# Fitting a minibinder to RNA polymerase subunit sigma-24

The site on this actinomycete RNA polymerase subunit sigma-24 posed a problem of mixed chemistry. Aromatic and aliphatic side chains, which favor burial, lay beside charged groups and loop backbone, which need polar partners once water is displaced. A helical binder of 77 residues had to accommodate both.

Target sequence: MKADRQTEAFTAFVRETGTQLHHAAMLLTGDHHLAEDLTQSTYAKVFVHWRRVSTTDSPIAYARTTLLNTFLSHRRLRRNTERPTDDVRQHTRTDDSRPDVDPGARVDLLTALATLPPIDRAVVVLRYWEDRSVAETAADLGLTESVVRTRARRALQRLRPLIDVPERTSP

Starting binder: MKSIEKLFVEAKKPFIEEAVEEYKKNGKNASEIVEKLEQIYKNQSDMFDVLGKENSEEYKELMEFIKKLIEKYKKEI

Computed backbone of the complex, before any changes:
Amino acid sequence: MKADRQTEAFTAFVRETGTQLHHAAMLLTGDHHLAEDLTQSTYAKVFVHWRRVSTTDSPIAYARTTLLNTFLSHRRLRRNTERPTDDVRQHTRTDDSRPDVDPGARVDLLTALATLPPIDRAVVVLRYWEDRSVAETAADLGLTESVVRTRARRALQRLRPLIDVPERTSP
Amino acid sequence: MKSIEKLFVEAKKPFIEEAVEEYKKNGKNASEIVEKLEQIYKNQSDMFDVLGKENSEEYKELMEFIKKLIEKYKKEI
């Protein structure tokens, strides 16, 4: 009876938040299969803690943080080889296998985001897709507010030429 | 094929509405909802400015949508 109510509440939560979480996962991973795997992994972790999570002020915030940590953990930048502080040199040491993008060619949002390092992509998604404050984003990612501001602005500046495709391809 | 800006705004509007509903479920009052919506307005304005899209029709559409929500909840204060 209580277990049935908890399961029903969790199922409703997944249904209510699934589109939102999947969009974030797509923006982070750039791949439909990986986004689905990331989303499912996130919900599995949320379910393990559901009794506690369901009584918090924002279960979706918990799920969002879980999504981001799972994504960054899979990229090996935060858990096994990363120093506690976020180092620009360490970030640039990750092989930049991001897709080649021809300047002036039309690109979709996912392709543009994939050109960003994983941590910068997470910052942009939290700040502007999730509309988290600088302070909230810093707490979510374990960064300082100064680093969040700097990464967000520079990431957007890097995206600008990829998104601002000249009008001559669209009559 | 829709522009990146149009796809973003189409997905963003329902997402903002869901964020407001989450605030209501957590017992936030109209003043707190307005404060959040004003933060969203500023975030989106800053992002479009850095991207060089502050004059796009998609930007104007999104900002008007947020502005209408702000006005709606200000009446409830």
């Amino acid at each position: 009876m209580k277990a049935d109510r908890q399961t029903e509440a969790f199922t409703a939560f997944v249904r209510e938040t699934g589109t939102q979480l999947h969009h974030a996962a797509m923006l982070l991973t750039g791949d439909h299969h990986l986004a689905e795997d990331l989303t499912q992994s996130t919900y599995a972790k949320v379910f393990v803690h559901w009794r506690r999570v369901s009584t918090t002020d924002s279960p979706i915030a918990y799920a969002r943080t879980t999504l981001l940590n799972t994504f960054l953990s899979h990229r090996r930048l935060r858990r096994n080889t990363e120093r506690p502080t976020d180092d620009v040199r360490q970030h640039t040491r990750t092989d930049d296998s991001r897709p080649d993008v021809d300047p002036g060619a039309r690109v979709d949002l996912l392709t543009a985001l994939a050109t960003l390092p994983p941590i910068d992509r997470a910052v942009v998604v939290l700040r502007y897709w999730e509309d988290r404050s600088v302070a909230e984003t810093a707490a979510d990612l374990g960064l300082t507010e100064s680093v969040v501001r700097t990464r967000a602005r520079r990431a957007l500046q890097r995206l600008r030429p990829l998104i601002d495709v000249p009008e001559r391809t669209s009559p | 094929m829709k522009s990146i800006e149009k796809l973003f705004v189409e997905a963003k509007k329902p997402f903002i509405e869901e964020a407001v509903e989450e605030y209501k479920k957590n017992g936030k009052n109209a003043s707190e909802i307005v404060e959040k919506l004003e933060q969203i307005y500023k975030n989106q304005s800053d992002m479009f400015d850095v991207l060089g899209k502050e004059n796009s029709e998609e930007y104007k559409e999104l900002m008007e949508f947020i502005k209408k929500l702000i006005e709606k909840y200000k009446k409830e204060i």

Every structure and effect on binding described here came from computation rather than experiment.

In the starting model, binder helix 1 lay across target Trp129 and Gln20, while helix 2 ran past target Asp131 and Tyr128 toward Leu156 and Ile163. All mutations were in the binder, and each design was compared with the parent sequence, the best found up to that point.

## Design 1: Glu22Asp + Lys25Glu + Asn26His

These mutations were predicted to be harmless but brought no gain, and the parent sequence was kept. Binder Lys25 lost its salt bridge to target Glu16, and none of the new side chains held a steady contact. This end of helix 1 apparently contributed little.

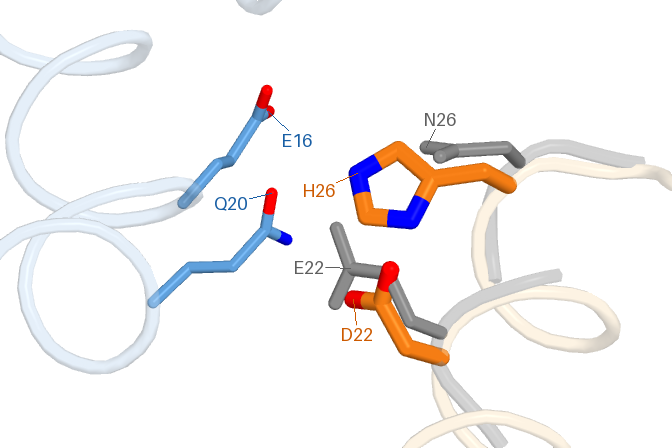
Glu22Asp and Asn26His near target Glu16 and Gln20, with the old binder laid onto the new pose, old side chains gray, new ones orange and target residues blue. In every panel, a dashed line is a polar contact in that particular model; the text goes by what most predictions agree on, which may be fewer bonds.

## Design 2: Glu22Val

Expected affinity was essentially unchanged, so valine was not adopted. It packed against target Ile60, which glutamate had only grazed along with Ser58. One small hydrophobic contact seemed insufficient to matter.

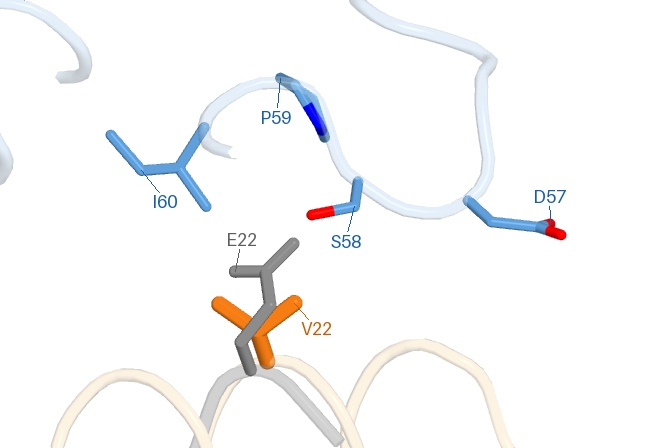
Glu22Val beside target Asp57, Ser58, Pro59 and Ile60.

## Design 3: Glu18His + Gln44Glu

The pair was expected to reduce affinity sharply and was discarded. Binder His18 traded a hydrogen bond to target Gln20 for one to Glu16 and packing on Ile60. Binder Gln44 had hydrogen-bonded to target Asp131 and the Tyr128 backbone. Glutamate lacks the amide donor and placed negative charge beside Asp131, the likelier cause of the loss. Neighboring binder Asn43 also lost two hydrogen bonds.

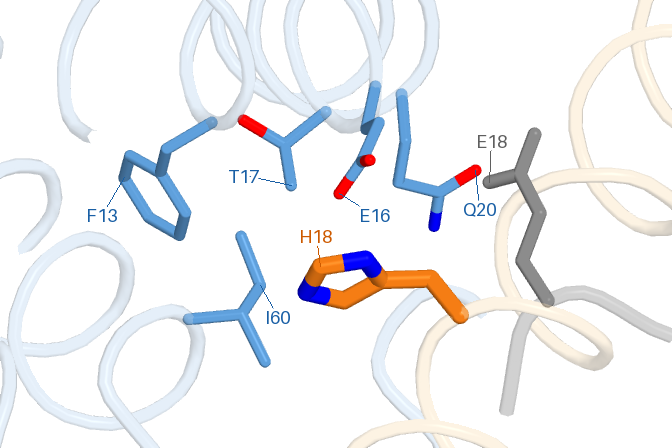
Glu18His near target Glu16, Gln20 and Ile60.

## Design 4: Phe8Met

Methionine was predicted to be harmful and was rejected. It still touched target Trp129 and also reached His23 and Leu109, but binder Ala11 lost its Trp129 contact and helix 2 contacts shifted. A rigid ring probably seated helix 1 better than a flexible chain.

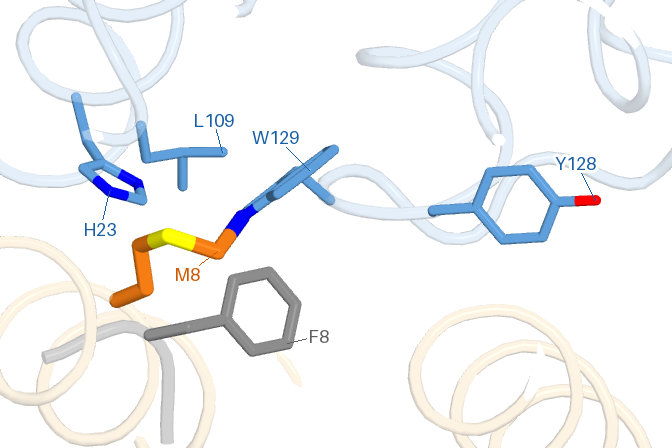
Phe8Met among target His23, Leu109, Tyr128 and Trp129.

## Design 5: Ile40Asn + Met47Val + Lys53His

A large predicted loss of affinity ruled out this design, which could not be placed reliably on the target. In the parent sequence, Ile40 had rested on target Asp131, Met47 had spanned Tyr128 and Leu156, and Lys53 had packed on Ile163 while pairing with Asp164. With all three changed, none could be singled out.

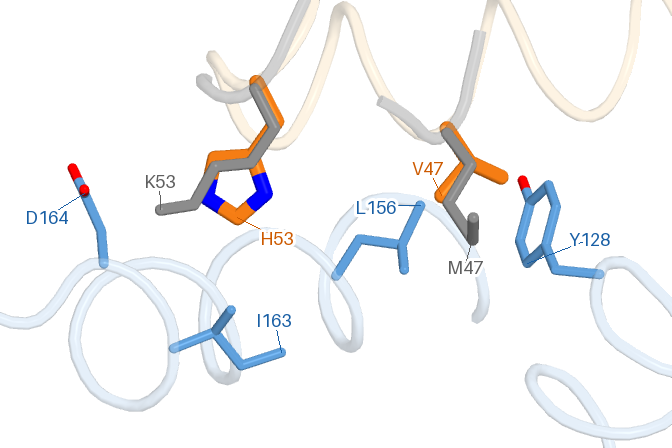
Met47Val and Lys53His laid onto the earlier pose, near target Tyr128, Leu156, Ile163 and Asp164.

## Design 6: Phe15His

This mutation was expected to enhance affinity, and it entered the parent sequence. Phenylalanine in helix 1 had simply packed against target Gln20, Trp129 and Glu130. Histidine kept the packing on the first two and hydrogen-bonded to all three, including the Trp129 backbone. A flat ring carrying nitrogens apparently suited this partly polar surface.

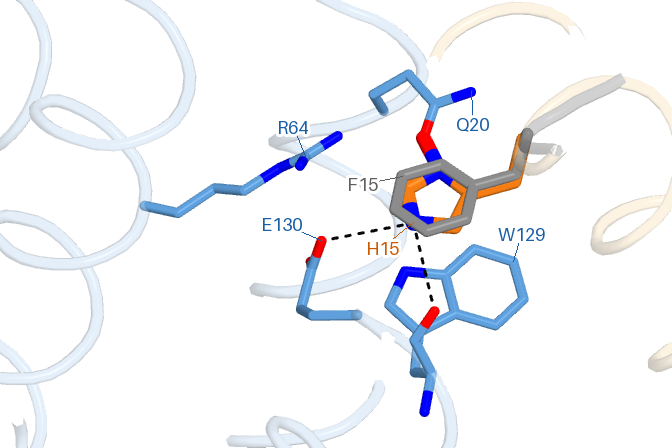
Phe15His with target Gln20, Arg64, Trp129 and Glu130.

## Design 7: Lys12Glu + Leu51Val + Lys53Ala

Predicted to be very harmful, this set was dropped. No dependable complex emerged. Binder Lys12 had bonded to the backbone of target Tyr128 and Trp129 and paired with Asp131, which glutamate would repel. The other mutations shortened two side chains covering target Ile163 and removed the salt bridge to Asp164. Any of these could have contributed.

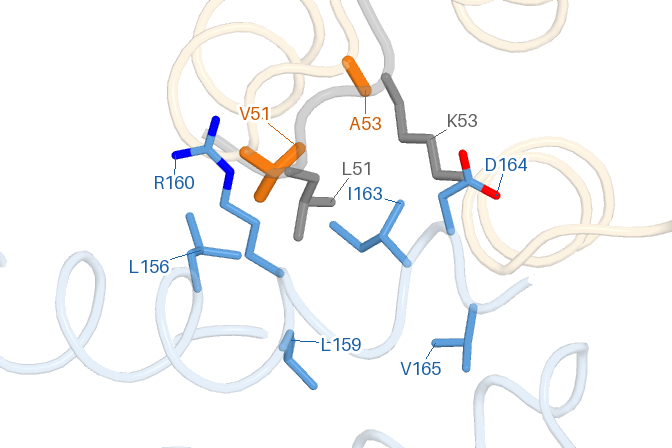
Leu51Val and Lys53Ala near target Leu156, Arg160, Ile163 and Asp164.

## Design 8: Met47Tyr + Glu58Tyr

These tyrosines were expected to reduce affinity and were not kept. Binder Tyr47 still packed on target Tyr128 and Leu156, and binder position 58, in helix 3, had no steady contact before or after. Binder Glu18 and Asn26 lost distant contacts, perhaps because the bulkier ring tilted the binder.

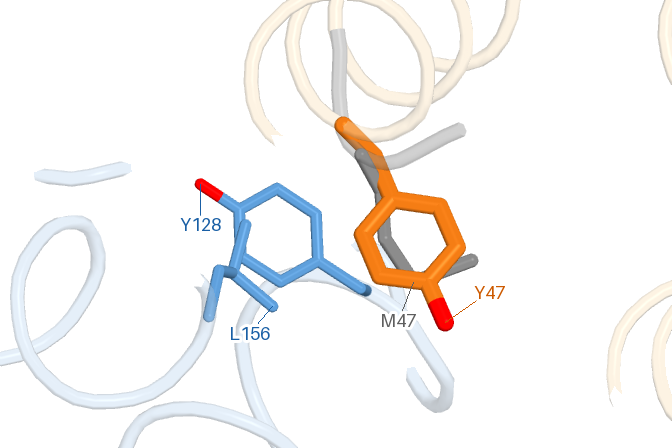
Met47Tyr against target Tyr128 and Leu156.

## Design 9: Ala11Leu + Glu22Leu

Together the leucines were predicted to be helpful, and both joined the parent sequence. Binder Leu11 offered target Trp129 more nonpolar surface than alanine. Leu22 gave up a hydrogen bond to target Ser58 and only brushed its neighbors, while binder His15 and Glu18 lost their hydrogen bonds to target Gln20. Better burial of Trp129 was a plausible explanation, although neither leucine was tested alone.

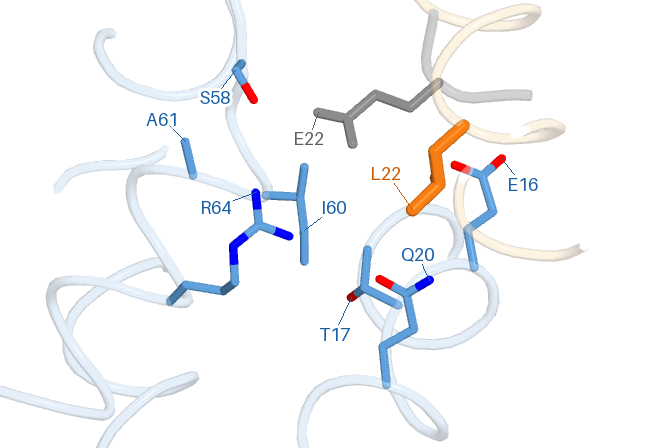
Glu22Leu near target Glu16, Thr17, Gln20, Ser58 and Ile60.

## Design 10: Leu11Met + His15Val + Val50Tyr

Expected affinity fell, and the parent sequence stood. Binder Met11 added a contact with target His23. Tyr50 reached target Arg153 but lost the backbone hydrogen bond to Arg160. Val15 still touched target Trp129 but could not form histidine's hydrogen bonds, a likely part of the cost.

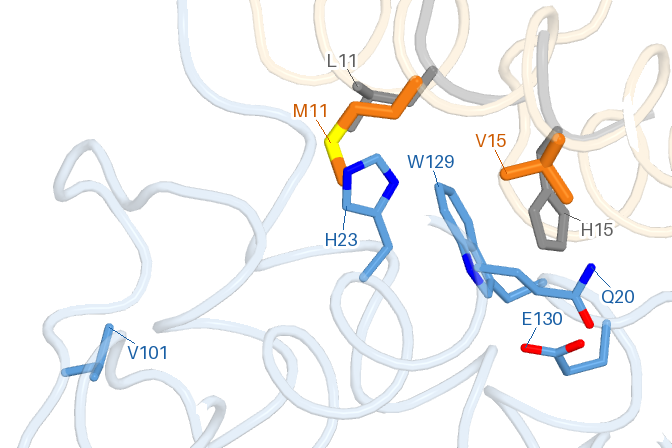
His15Val and Leu11Met near target Gln20, His23, Trp129 and Glu130.

## Design 11: Phe8Leu + Pro14Arg + Gln44Asn

This combination was expected to reduce affinity greatly and was set aside. Binder Leu8 touched target Leu109 and Trp129 but lacked the ring, and position 14 stayed out of steady contact. Asn44, one methylene shorter than glutamine, kept the bond to target Asp131 but lost the one to the Tyr128 backbone. Ring and reach may both have mattered.

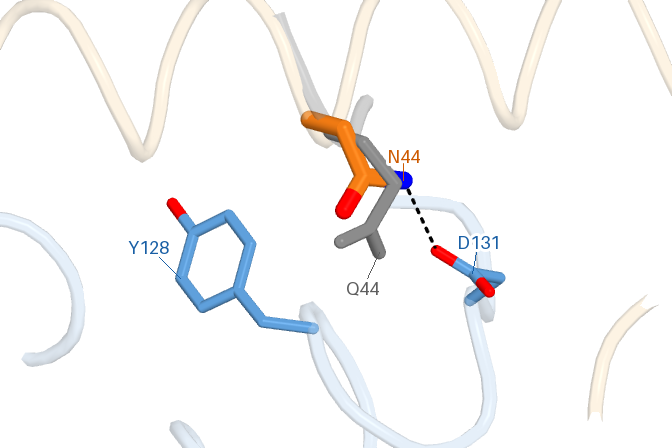
Gln44Asn beside target Tyr128 and Asp131.

## Design 12: Glu10Ile + Pro14Arg + Met47Gln

The mutations were predicted to be severely harmful and were discarded. The binder's placement became uncertain. Of the three original residues, only Met47 had steadily touched the target, so a polar amide at the Tyr128 and Leu156 patch was the natural suspect. Replacing Pro14 might also have reshaped helix 1.

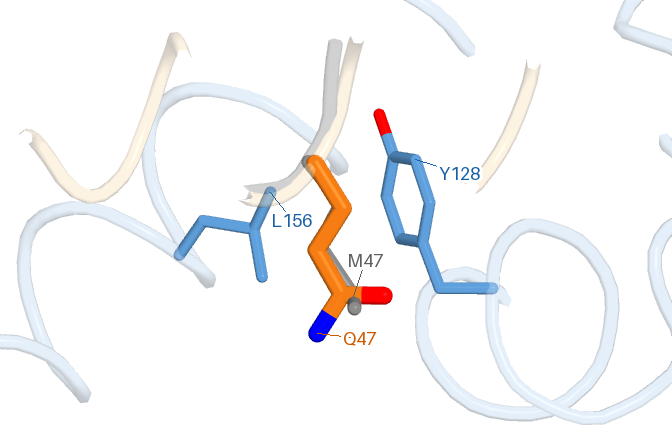
Met47Gln near target Tyr128 and Leu156.

## Design 13: His15Tyr + Ile40Val + Gln44Asn

This design was rejected because it was expected to reduce affinity. Binder Tyr15 hydrogen-bonded to target Glu130 but lost histidine's bonds to Trp129. Val40 preserved the packing on target Asp131, while Asn44 again missed the Tyr128 backbone. The lost bonds to the target's main chain offered a reasonable explanation.

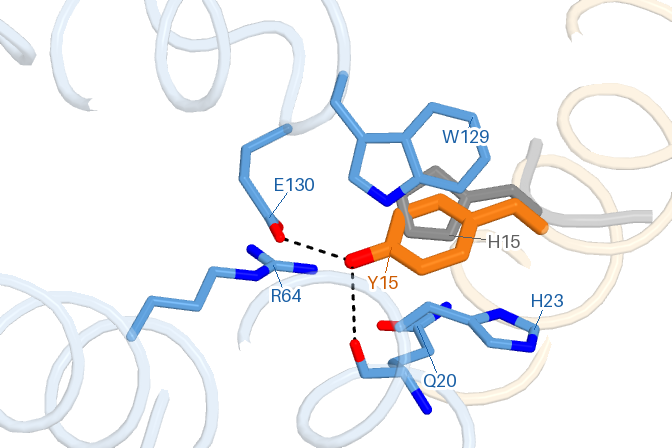
His15Tyr with target Gln20, Trp129 and Glu130.

## Design 14: Phe8Met + Asn43Tyr + Met47Lys

A steep drop in predicted affinity left the parent sequence in place. The model settled on no trustworthy arrangement. Besides removing the Phe8 ring, the mutations took away the binder amide that bonded to target Arg127 and Asp131 and put a charge where Met47 had met Tyr128 and Leu156. Their effects could not be separated.

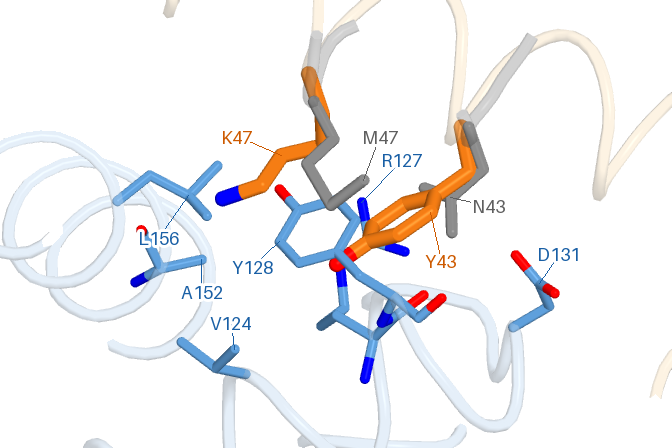
Asn43Tyr and Met47Lys laid onto the earlier pose, near target Arg127, Tyr128, Asp131 and Leu156.

## Design 15: Glu35Lys + Ile40Val + Asp46Glu

These helix 2 mutations were expected to enhance affinity, and all were carried forward. Binder Asp46 had made no steady contact, whereas the longer glutamate formed a salt bridge with target Arg127 and both packed on and hydrogen-bonded to Tyr128. Val40 still rested on target Asp131, and Lys35 had no steady partner. Glu46 was therefore the probable contributor, though it was not isolated.

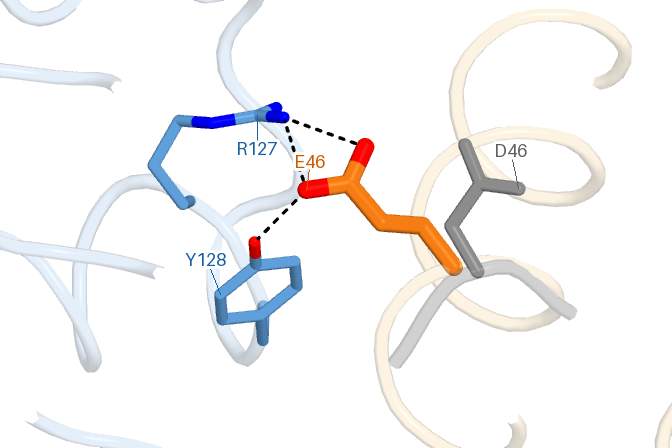
Asp46Glu beside target Arg127 and Tyr128.

## Design 16: Lys28Met + Met47Ile + Leu51Ser

The set was predicted to be strongly harmful and was not retained. Binder Met28 lost only a glancing contact with target Asp57. Ile47 kept target Tyr128 but no longer reached Leu156, and Ser51 merely grazed Arg160, where leucine had covered Leu156, Arg160 and Ile163. Uncovering this hydrophobic patch probably explained much of the loss.

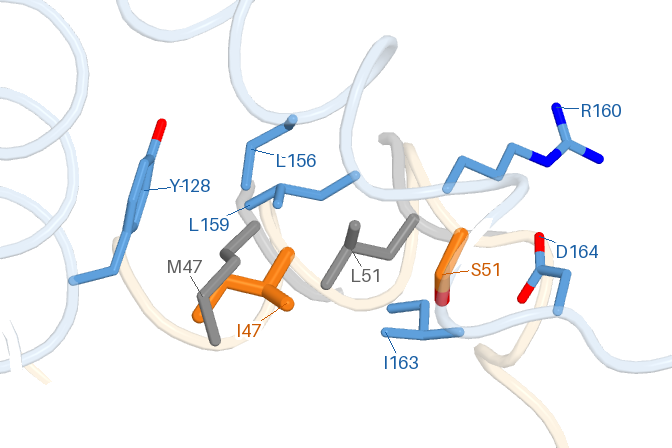
Leu51Ser and Met47Ile near target Tyr128, Leu156, Arg160 and Ile163.

## The final binder

Design 15 was the best overall, with a confidently modelled interface and far better predicted binding than the starting binder. It carried Ala11Leu + Phe15His + Glu22Leu + Glu35Lys + Ile40Val + Asp46Glu.

Final sequence: MKSIEKLFVELKKPHIEEAVELYKKNGKNASEIVKKLEQVYKNQSEMFDVLGKENSEEYKELMEFIKKLIEKYKKEI

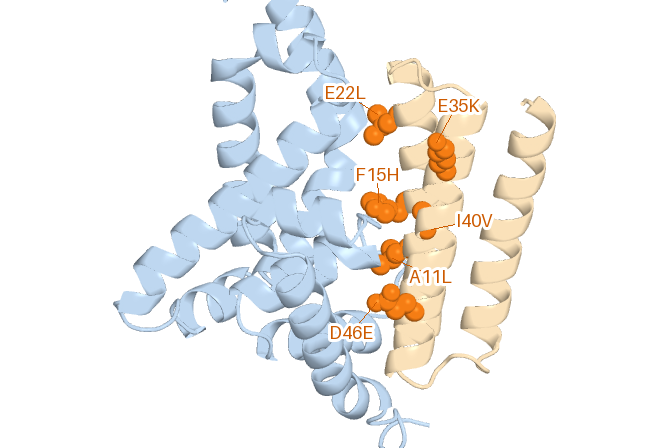
The final complex, with the target pale blue, the binder pale orange and side chains that differ from the start as orange spheres.

## What the predictions favored

Around target Trp129, the predictions favored an aromatic ring at binder position 8, leucine at 11 and a compact hydrogen-bonding ring at 15. Histidine there was the only gain traced to a single mutation.

Along target Arg127 to Asp131, they favored polar groups of matching charge and reach: binder Lys12, Asn43 and Gln44 bonding to both backbone and side chains, and Glu46 pairing with Arg127. Against target Tyr128, Leu156 and Ile163, they favored nonpolar cover from binder Met47, Val50 and Leu51, with Lys53 meeting Asp164 at the edge. Binder positions 22, 25 and 26 appeared more tolerant.

The changes to avoid, inferred mostly from combined mutations, were negative charge facing target Asp131 and shorter side chains at binder positions 44 and 51. Every design that replaced binder Phe8 or Met47 was also predicted to bind less well.